Student: The target is the bifunctional UDP-N-acetylglucosamine pyrophosphorylase / glucosamine-1-phosphate N-acetyltransferase from Halorubraceae, possibly just one domain of it.

Target sequence: MVGPDAKVGHAVEVKNSVLMEGATIGHLSYVGDSVLGRDVNFGAGTVVANLRHDDGTVQLRVKGESTDTGRRKFGVVGGDGAKTGIDTTLNASVKLDSDARTGPGETVTRDIHTEY

Starting minibinder: PRLSAEDINEILKDAVDGSNEEKLKIIEDIEERLAKQYRISKDDLDLLFRIMMAGMTSDPKIRKTAEEALNILFKYFEKLQ

Tutor: Every structure and effect we discuss comes from a prediction model, with no binding measurements behind it.

Student: Were the binder to carry N20E and M56I, how would it fare against the starting design, our baseline?

Tutor: Likely far worse. In the baseline, the binder's N20, in helix 2, rests on the target's T67, while M56, in helix 3, has no consistent partner. The mutant cannot be placed reliably on the target, so its contacts offer no explanation, and neither mutation can be singled out.

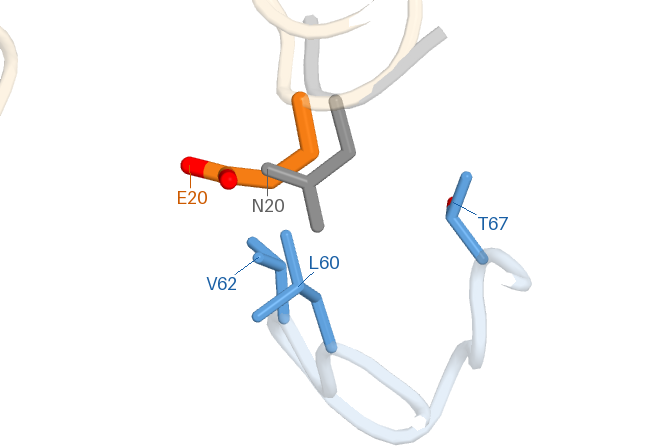
Binder mutation N20E near the target's L60, V62 and T67, with the old side chain gray, the new one orange and target residues blue. These views use one predicted model apiece and draw its polar contacts as dashes; the text goes by what most predictions agree on, which may be fewer bonds.

Student: Does T65V push the binder's affinity up or down?

Tutor: Up, by prediction. T65, in helix 4, touches the target's M20 and hydrogen-bonds to its D80. Valine gives up that bond, keeps M20 and adds contact with the target's G37. It is about threonine's size, with a methyl replacing the hydroxyl, so this spot seems to value nonpolar contact over the hydrogen bond. T65V joins the baseline.

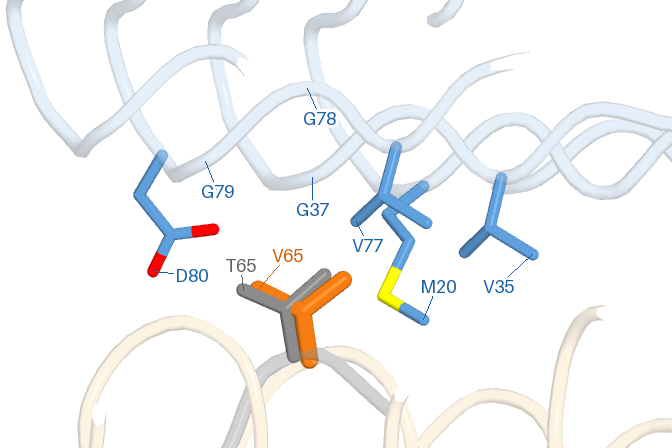
T65V amid the target's M20, G37 and D80.

Student: Should I27Y and I51W go into an affinity-maturation round?

Tutor: No; together they are predicted to undermine binding badly. I27, in helix 2, only grazes the target's R71, and I51, in helix 3, sits against its V35. No dependable complex emerges for the mutant. Both replacements are bulky aromatics, so crowding is plausible, though we cannot tell at which site.

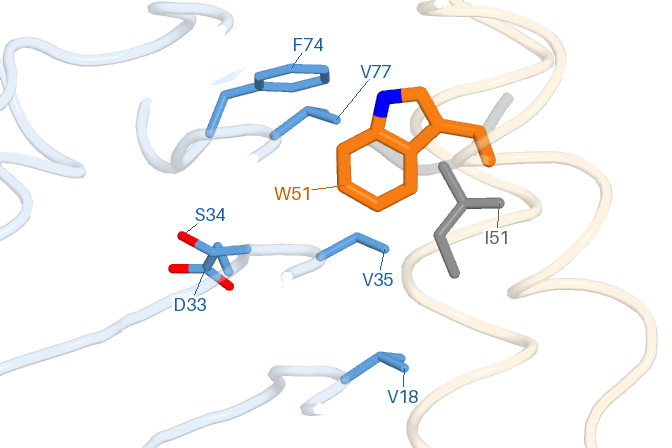
I51W beside the target's V18, V35 and F74.

Student: Could E31D with E68D cost the binder some of its grip?

Tutor: No, the predicted grip stays about the same, and the baseline stands. In helix 2, D31 keeps the salt bridge E31 makes with the target's R71. In helix 4, D68 keeps both the salt bridge to the target's R38 and the contact with its M20. Those long, flexible arginines can apparently reach a shorter acid.

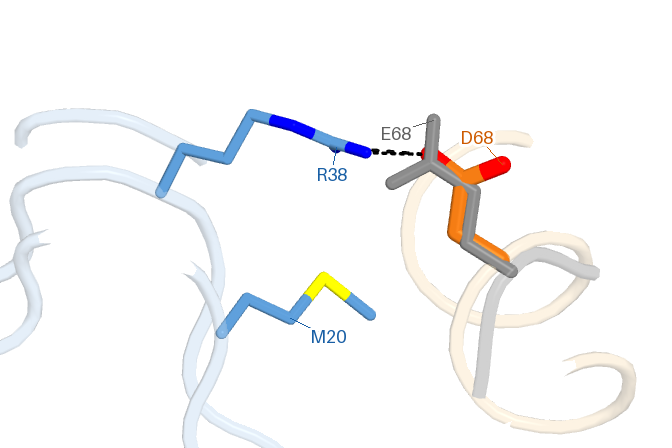
E68D with the target's M20 and R38.

Student: How would a mutant carrying F49Y compare with the baseline?

Tutor: Likely on par, so it is not adopted. Either ring, projecting from helix 3, lies against the target's T69, R71 and F74. Elsewhere, the binder's N20 gains a hydrogen bond to the target's T67, while the binder's T57 leaves the target's K95. The ring seems to do the work, with room to spare for a hydroxyl.

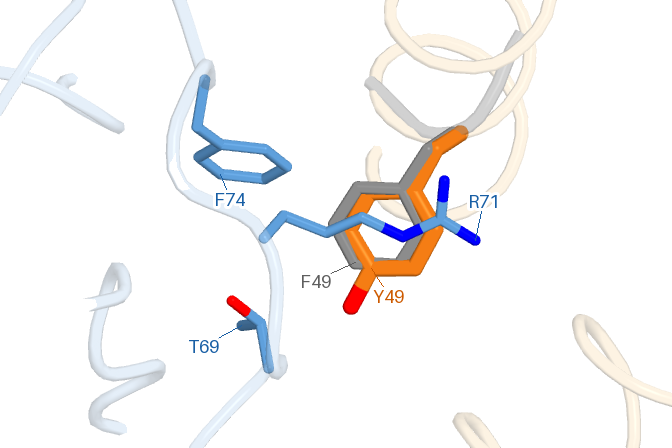
F49Y against the target's T69, R71 and F74.

Student: Which way do E31D and R50K together move affinity?

Tutor: Sharply down, the prediction says. The binder's R50, in helix 3, leans on the target's F74 and hydrogen-bonds to the backbone at its G75 and S93. The mutant has no trustworthy placement. Since E31D keeps its bridge to the target's R71 in the earlier pairing, suspicion falls on R50K, though it is not tested alone. Lysine retains the charge but lacks arginine's broad, flat array of hydrogen-bond donors.

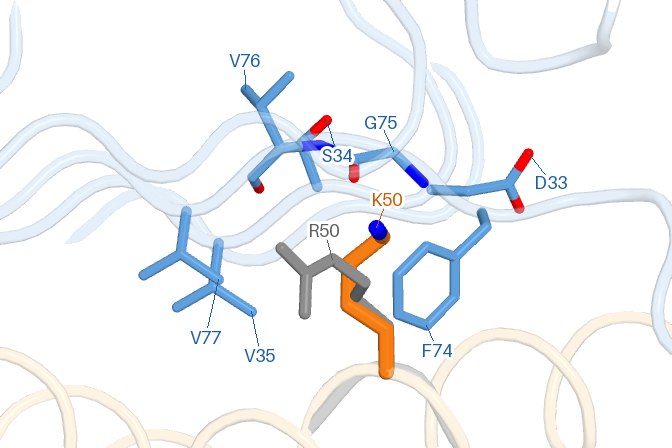
R50K, laid onto the baseline's pose, near the target's F74, G75 and V77.

Student: Are N20W and D44N worth taking into maturation?

Tutor: No; the pair is expected to weaken binding greatly. The baseline's N20 nestles among the target's L60, V62 and T67, and tryptophan keeps only the first two. Position 44, in helix 3, skims the target's N16 either way. The binder's L24 also loses the target's T69, and R50 its bond to the target's S93. A large ring may displace helix 2, but the lost charge at 44 could matter too.

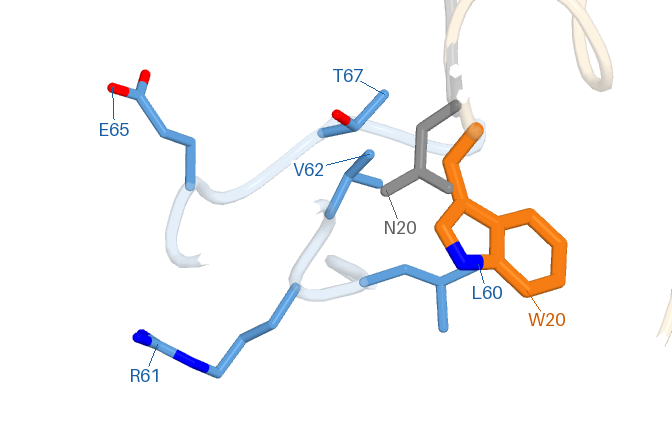
N20W among the target's L60, V62 and T67.

Student: Could D43Q and L73T loosen the binder's hold?

Tutor: Yes, the modelled hold loosens a great deal. D43, in helix 3, makes a backbone hydrogen bond with the target's N16 and a salt bridge with its K73. Neutral glutamine keeps only the hydrogen bond. In helix 4, position 73 still touches the target's M1, but threonine offers less nonpolar surface than leucine. Either loss could contribute.

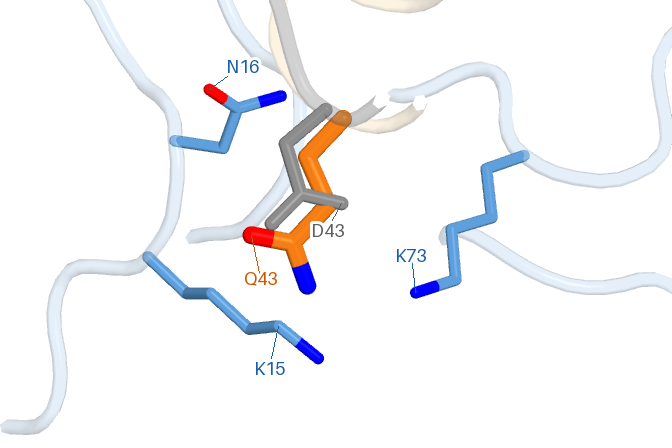
D43Q beside the target's N16 and K73.

Student: Were the binder to carry S19K, how would it fare?

Tutor: Likely far worse than the baseline. Neither serine nor lysine at this loop position makes lasting contact with the target. Yet the binder shifts, losing R50's bond to the target's S93 and T57's contact with its K95. Local contacts don't explain this. Perhaps serine helps shape the loop leading into helix 2.

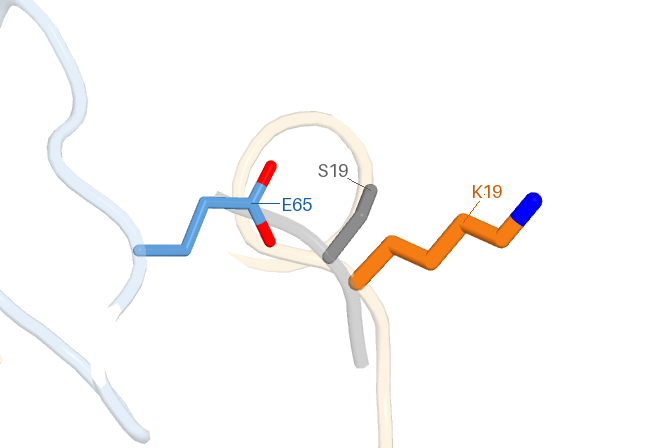
S19K near the target's E65.

Student: What is your view of E21R with L47Y: affinity up or down?

Tutor: Down, and steeply, in the prediction. E21, in helix 2, just brushes the target's T67, whereas L47, in helix 3, fits against its N16 and S17. The mutant finds no convincing bound arrangement. Tyrosine may be too large for leucine's place, but the charge reversal at 21 cannot be cleared.

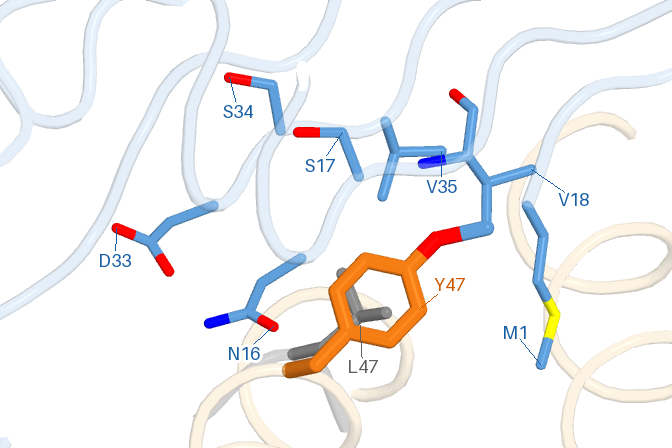
L47Y near the target's N16, S17 and V18.

Student: Should S58L go into the maturation round?

Tutor: No; it is predicted to harm binding severely. S58, in the loop between helices 3 and 4, has no regular target partner. Leucine reaches the target's K63, but the binder's R50 loses its bond to the target's S93, even as it gains contact with V77 there. Replacing a small polar residue may distort the loop, at a cost the new contacts do not repay.

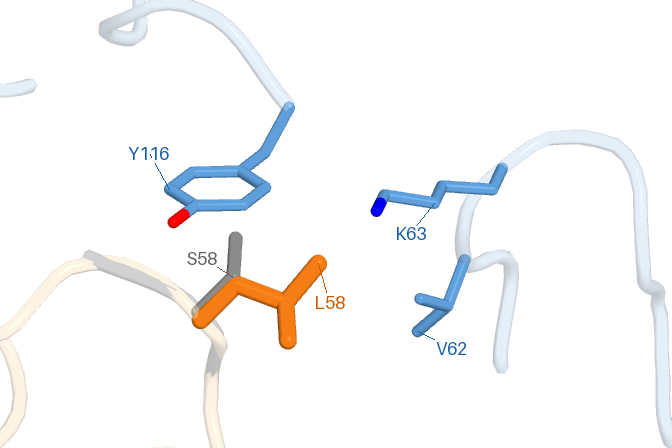
S58L with the target's V62, K63 and Y116.

Student: Could D59H and V65A cost the binder some grip?

Tutor: Yes, much of it, according to the model. The binder's loop residue D59 lies near the target's D97, so removing its charge might ease repulsion. Alanine, though, trims the side chain with which V65 meets the target's M20 and G37. The mutant's position is too uncertain to show which mutation does the damage.

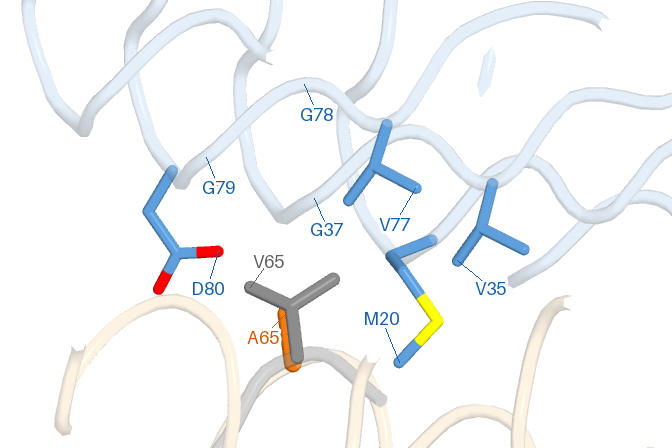
V65A near the target's M20, V35 and G37.

Student: How would the binder do with L24Q and I72Q?

Tutor: Likely far worse. L24, in helix 2, covers the target's T67 and T69, and glutamine holds neither. In helix 4, position 72 moves from the target's M1 to its M20. Salt bridges rearrange too: the binder's D17 and D46 gain them, while D43 loses its own. Turning two nonpolar contact residues polar probably costs more than the new charge pairs return.

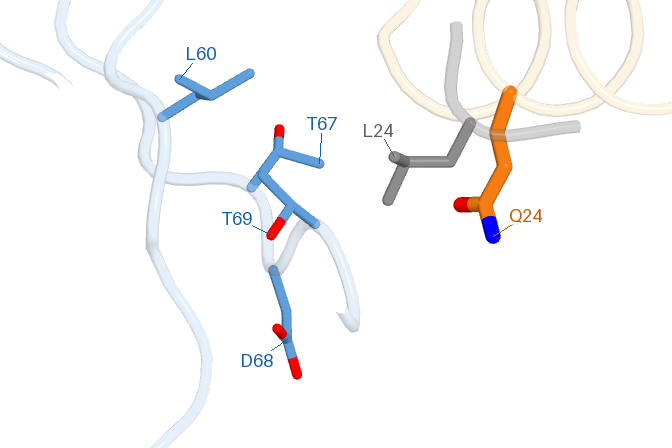
L24Q beside the target's L60, T67 and T69.

Student: Do E21Y and I62L raise affinity or lower it?

Tutor: They lower predicted affinity drastically. The binder's E21 is marginal to the interface, while I62, in helix 4, contacts the target's V77. The model cannot settle the mutant on the target. Leucine branches differently and may fit poorly, but both mutants replacing E21 fare badly, so the cause stays open.

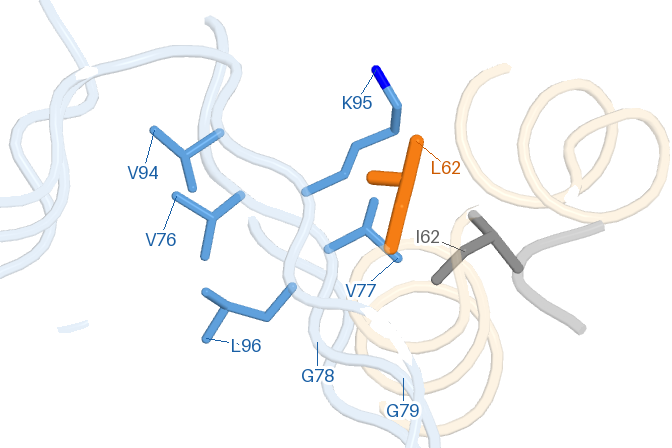
I62L, laid onto the baseline's pose, by the target's V77, V94 and K95.

Student: Would you take D46N and A54Q into maturation?

Tutor: No; binding is expected to suffer heavily. Both sit in helix 3. D46 lies against the target's K73 and near its like-charged D33, and A54 lightly touches its V77. No credible complex is predicted. Any relief from repulsion may be outweighed by lost attraction to the lysine, or glutamine may not fit where alanine does.

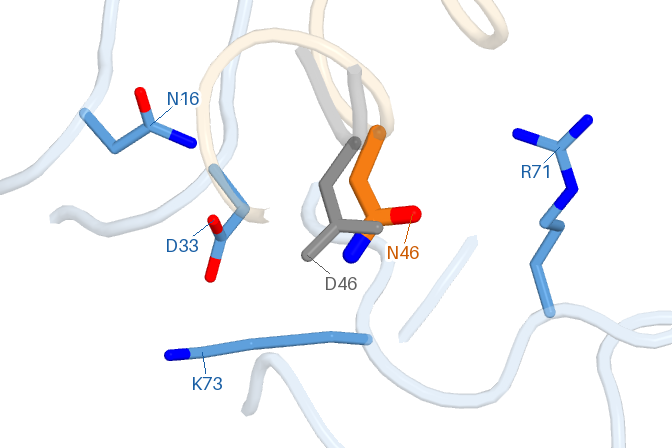
D46N among the target's D33, R71 and K73.

Student: Could K61R and K64R weaken the grip?

Tutor: No, the predicted grip tightens. Both are in helix 4, where K61 merely grazes the target's S98 and K64 has no steady partner. R61 forms a salt bridge with the target's D97, lies against its S98 and Y116, and hydrogen-bonds to its T114, backbone included. R64 bridges to the target's D80, despite the nearby positive R38. Arginine's reach and multiple donors seem to suit this acidic edge. The credit is shared, and both mutations enter the baseline.

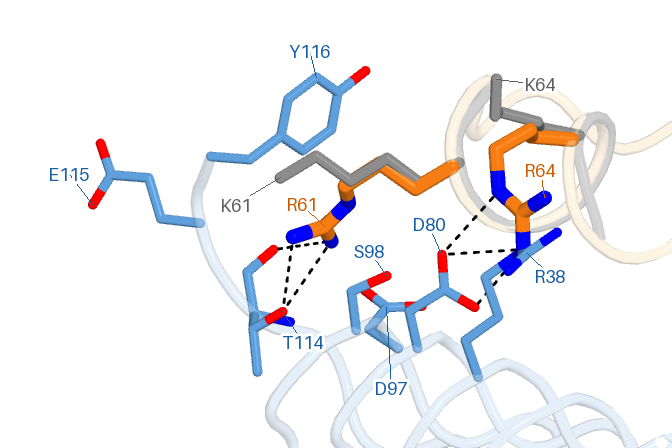
K61R and K64R with the target's R38, D80, D97, T114 and Y116.

Student: Were the binder to carry F49H, how would it compare with this baseline?

Tutor: Likely worse. Histidine stays against the target's R71 and hydrogen-bonds to the backbone of its T69, but loses its F74. The binder's D43 also loses its bridge to the target's K73. Since tyrosine keeps all of phenylalanine's partners and fares about as well, the site appears to prefer a larger, less polar ring.

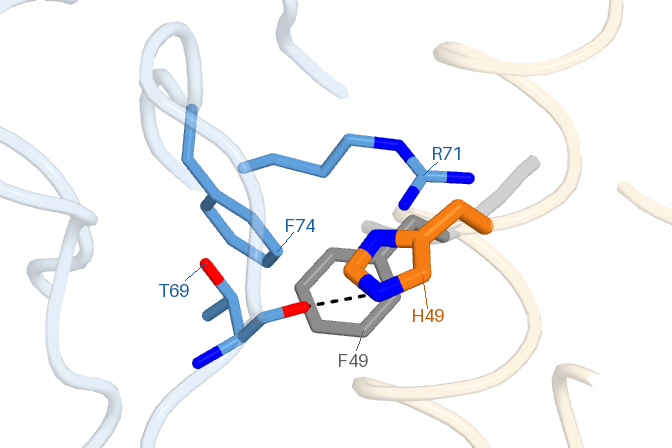
F49H facing the target's T69, R71 and F74.

Student: Do T57L and Y76K push affinity up or down?

Tutor: Neither direction, the prediction suggests, so the baseline is unchanged. Loop position 57 touches the target's K95 as either residue. In helix 4, Y76 rests on the target's M1, which lysine lets go. The binder's A54 and I62 gain contacts, while R61 loses its bridge to the target's D97 and R50 its bond to the target's S93. Gains and losses may roughly cancel.

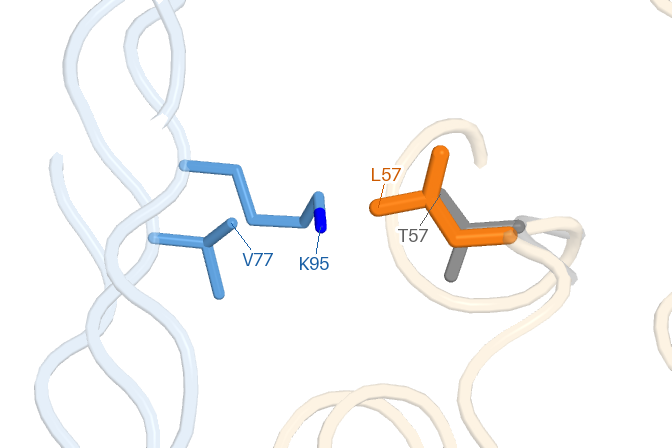
T57L next to the target's V77 and K95.

Student: Should N20E with Y76K go into the maturation round?

Tutor: Yes; the pair is predicted to boost binding and becomes the baseline. E20 keeps the target's V62 and T67 but gives up N20's contact and backbone hydrogen bond with its L60. K76 again releases the target's M1, and the binder's D46 gains a salt bridge to the target's R71. These changes don't clearly explain the gain, and neither mutation is tested alone. N20E's poor showing alongside M56I may therefore reflect that partner, or the different baseline.

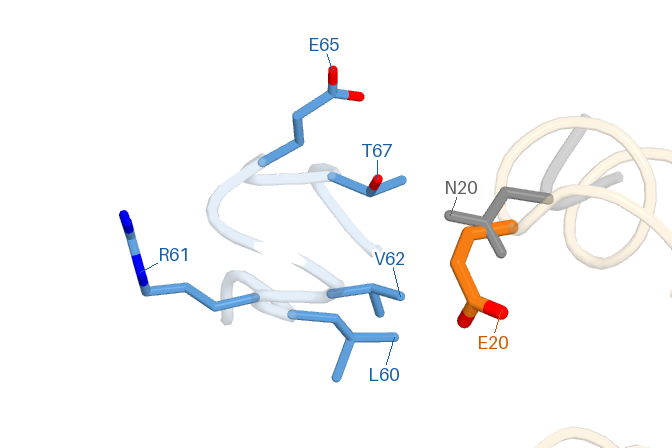
N20E near the target's L60, V62 and T67.

Student: Which design comes out best overall?

Tutor: The one carrying N20E, K61R, K64R, T65V and Y76K. It is predicted to bind far better than the starting design, with a confidently modelled interface.

Its sequence: PRLSAEDINEILKDAVDGSEEEKLKIIEDIEERLAKQYRISKDDLDLLFRIMMAGMTSDPRIRRVAEEALNILFKKFEKLQ

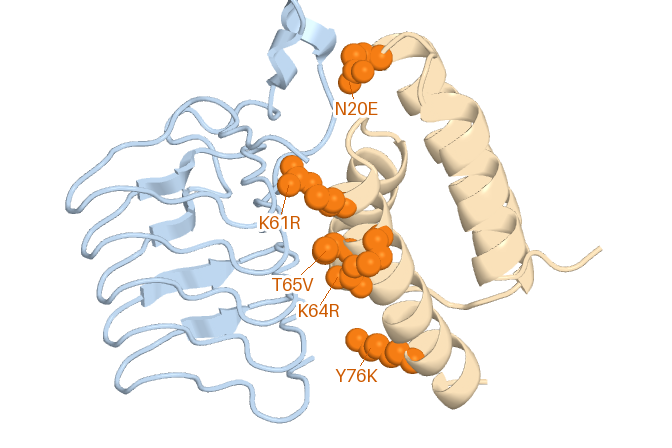
The whole final complex, with the target pale blue, the binder pale orange and side chains that differ from the start as orange spheres.

Student: So what does this target want from a binder?

Tutor: The predictions favor a helix 3 with phenylalanine or tyrosine at 49, against the target's F74, and arginine at 50, bonding to the backbone of its G75 and S93. Moderately sized nonpolar side chains fill out the interface at binder positions 47, 51, 62, 72 and 73, with valine preferred to threonine at 65. Much of that evidence comes from paired mutations, so individual roles are less certain.

Around this center, they favor complementary charges: binder acids at 31, 43, 46 and 68 for the target's R71, K73 and R38, and arginines at 61 and 64 for its D97 and D80. Either acid seems to serve at 31 and 68, and the binder's Y76 appears dispensable.

They disfavor histidine at binder position 49, and replacing the loop serines with lysine at 19 or leucine at 58. More tentatively, they argue against lysine at 50, bulky aromatics at 20, 47 or 51, and polar replacements for the nonpolar residues at 24, 72 and 73.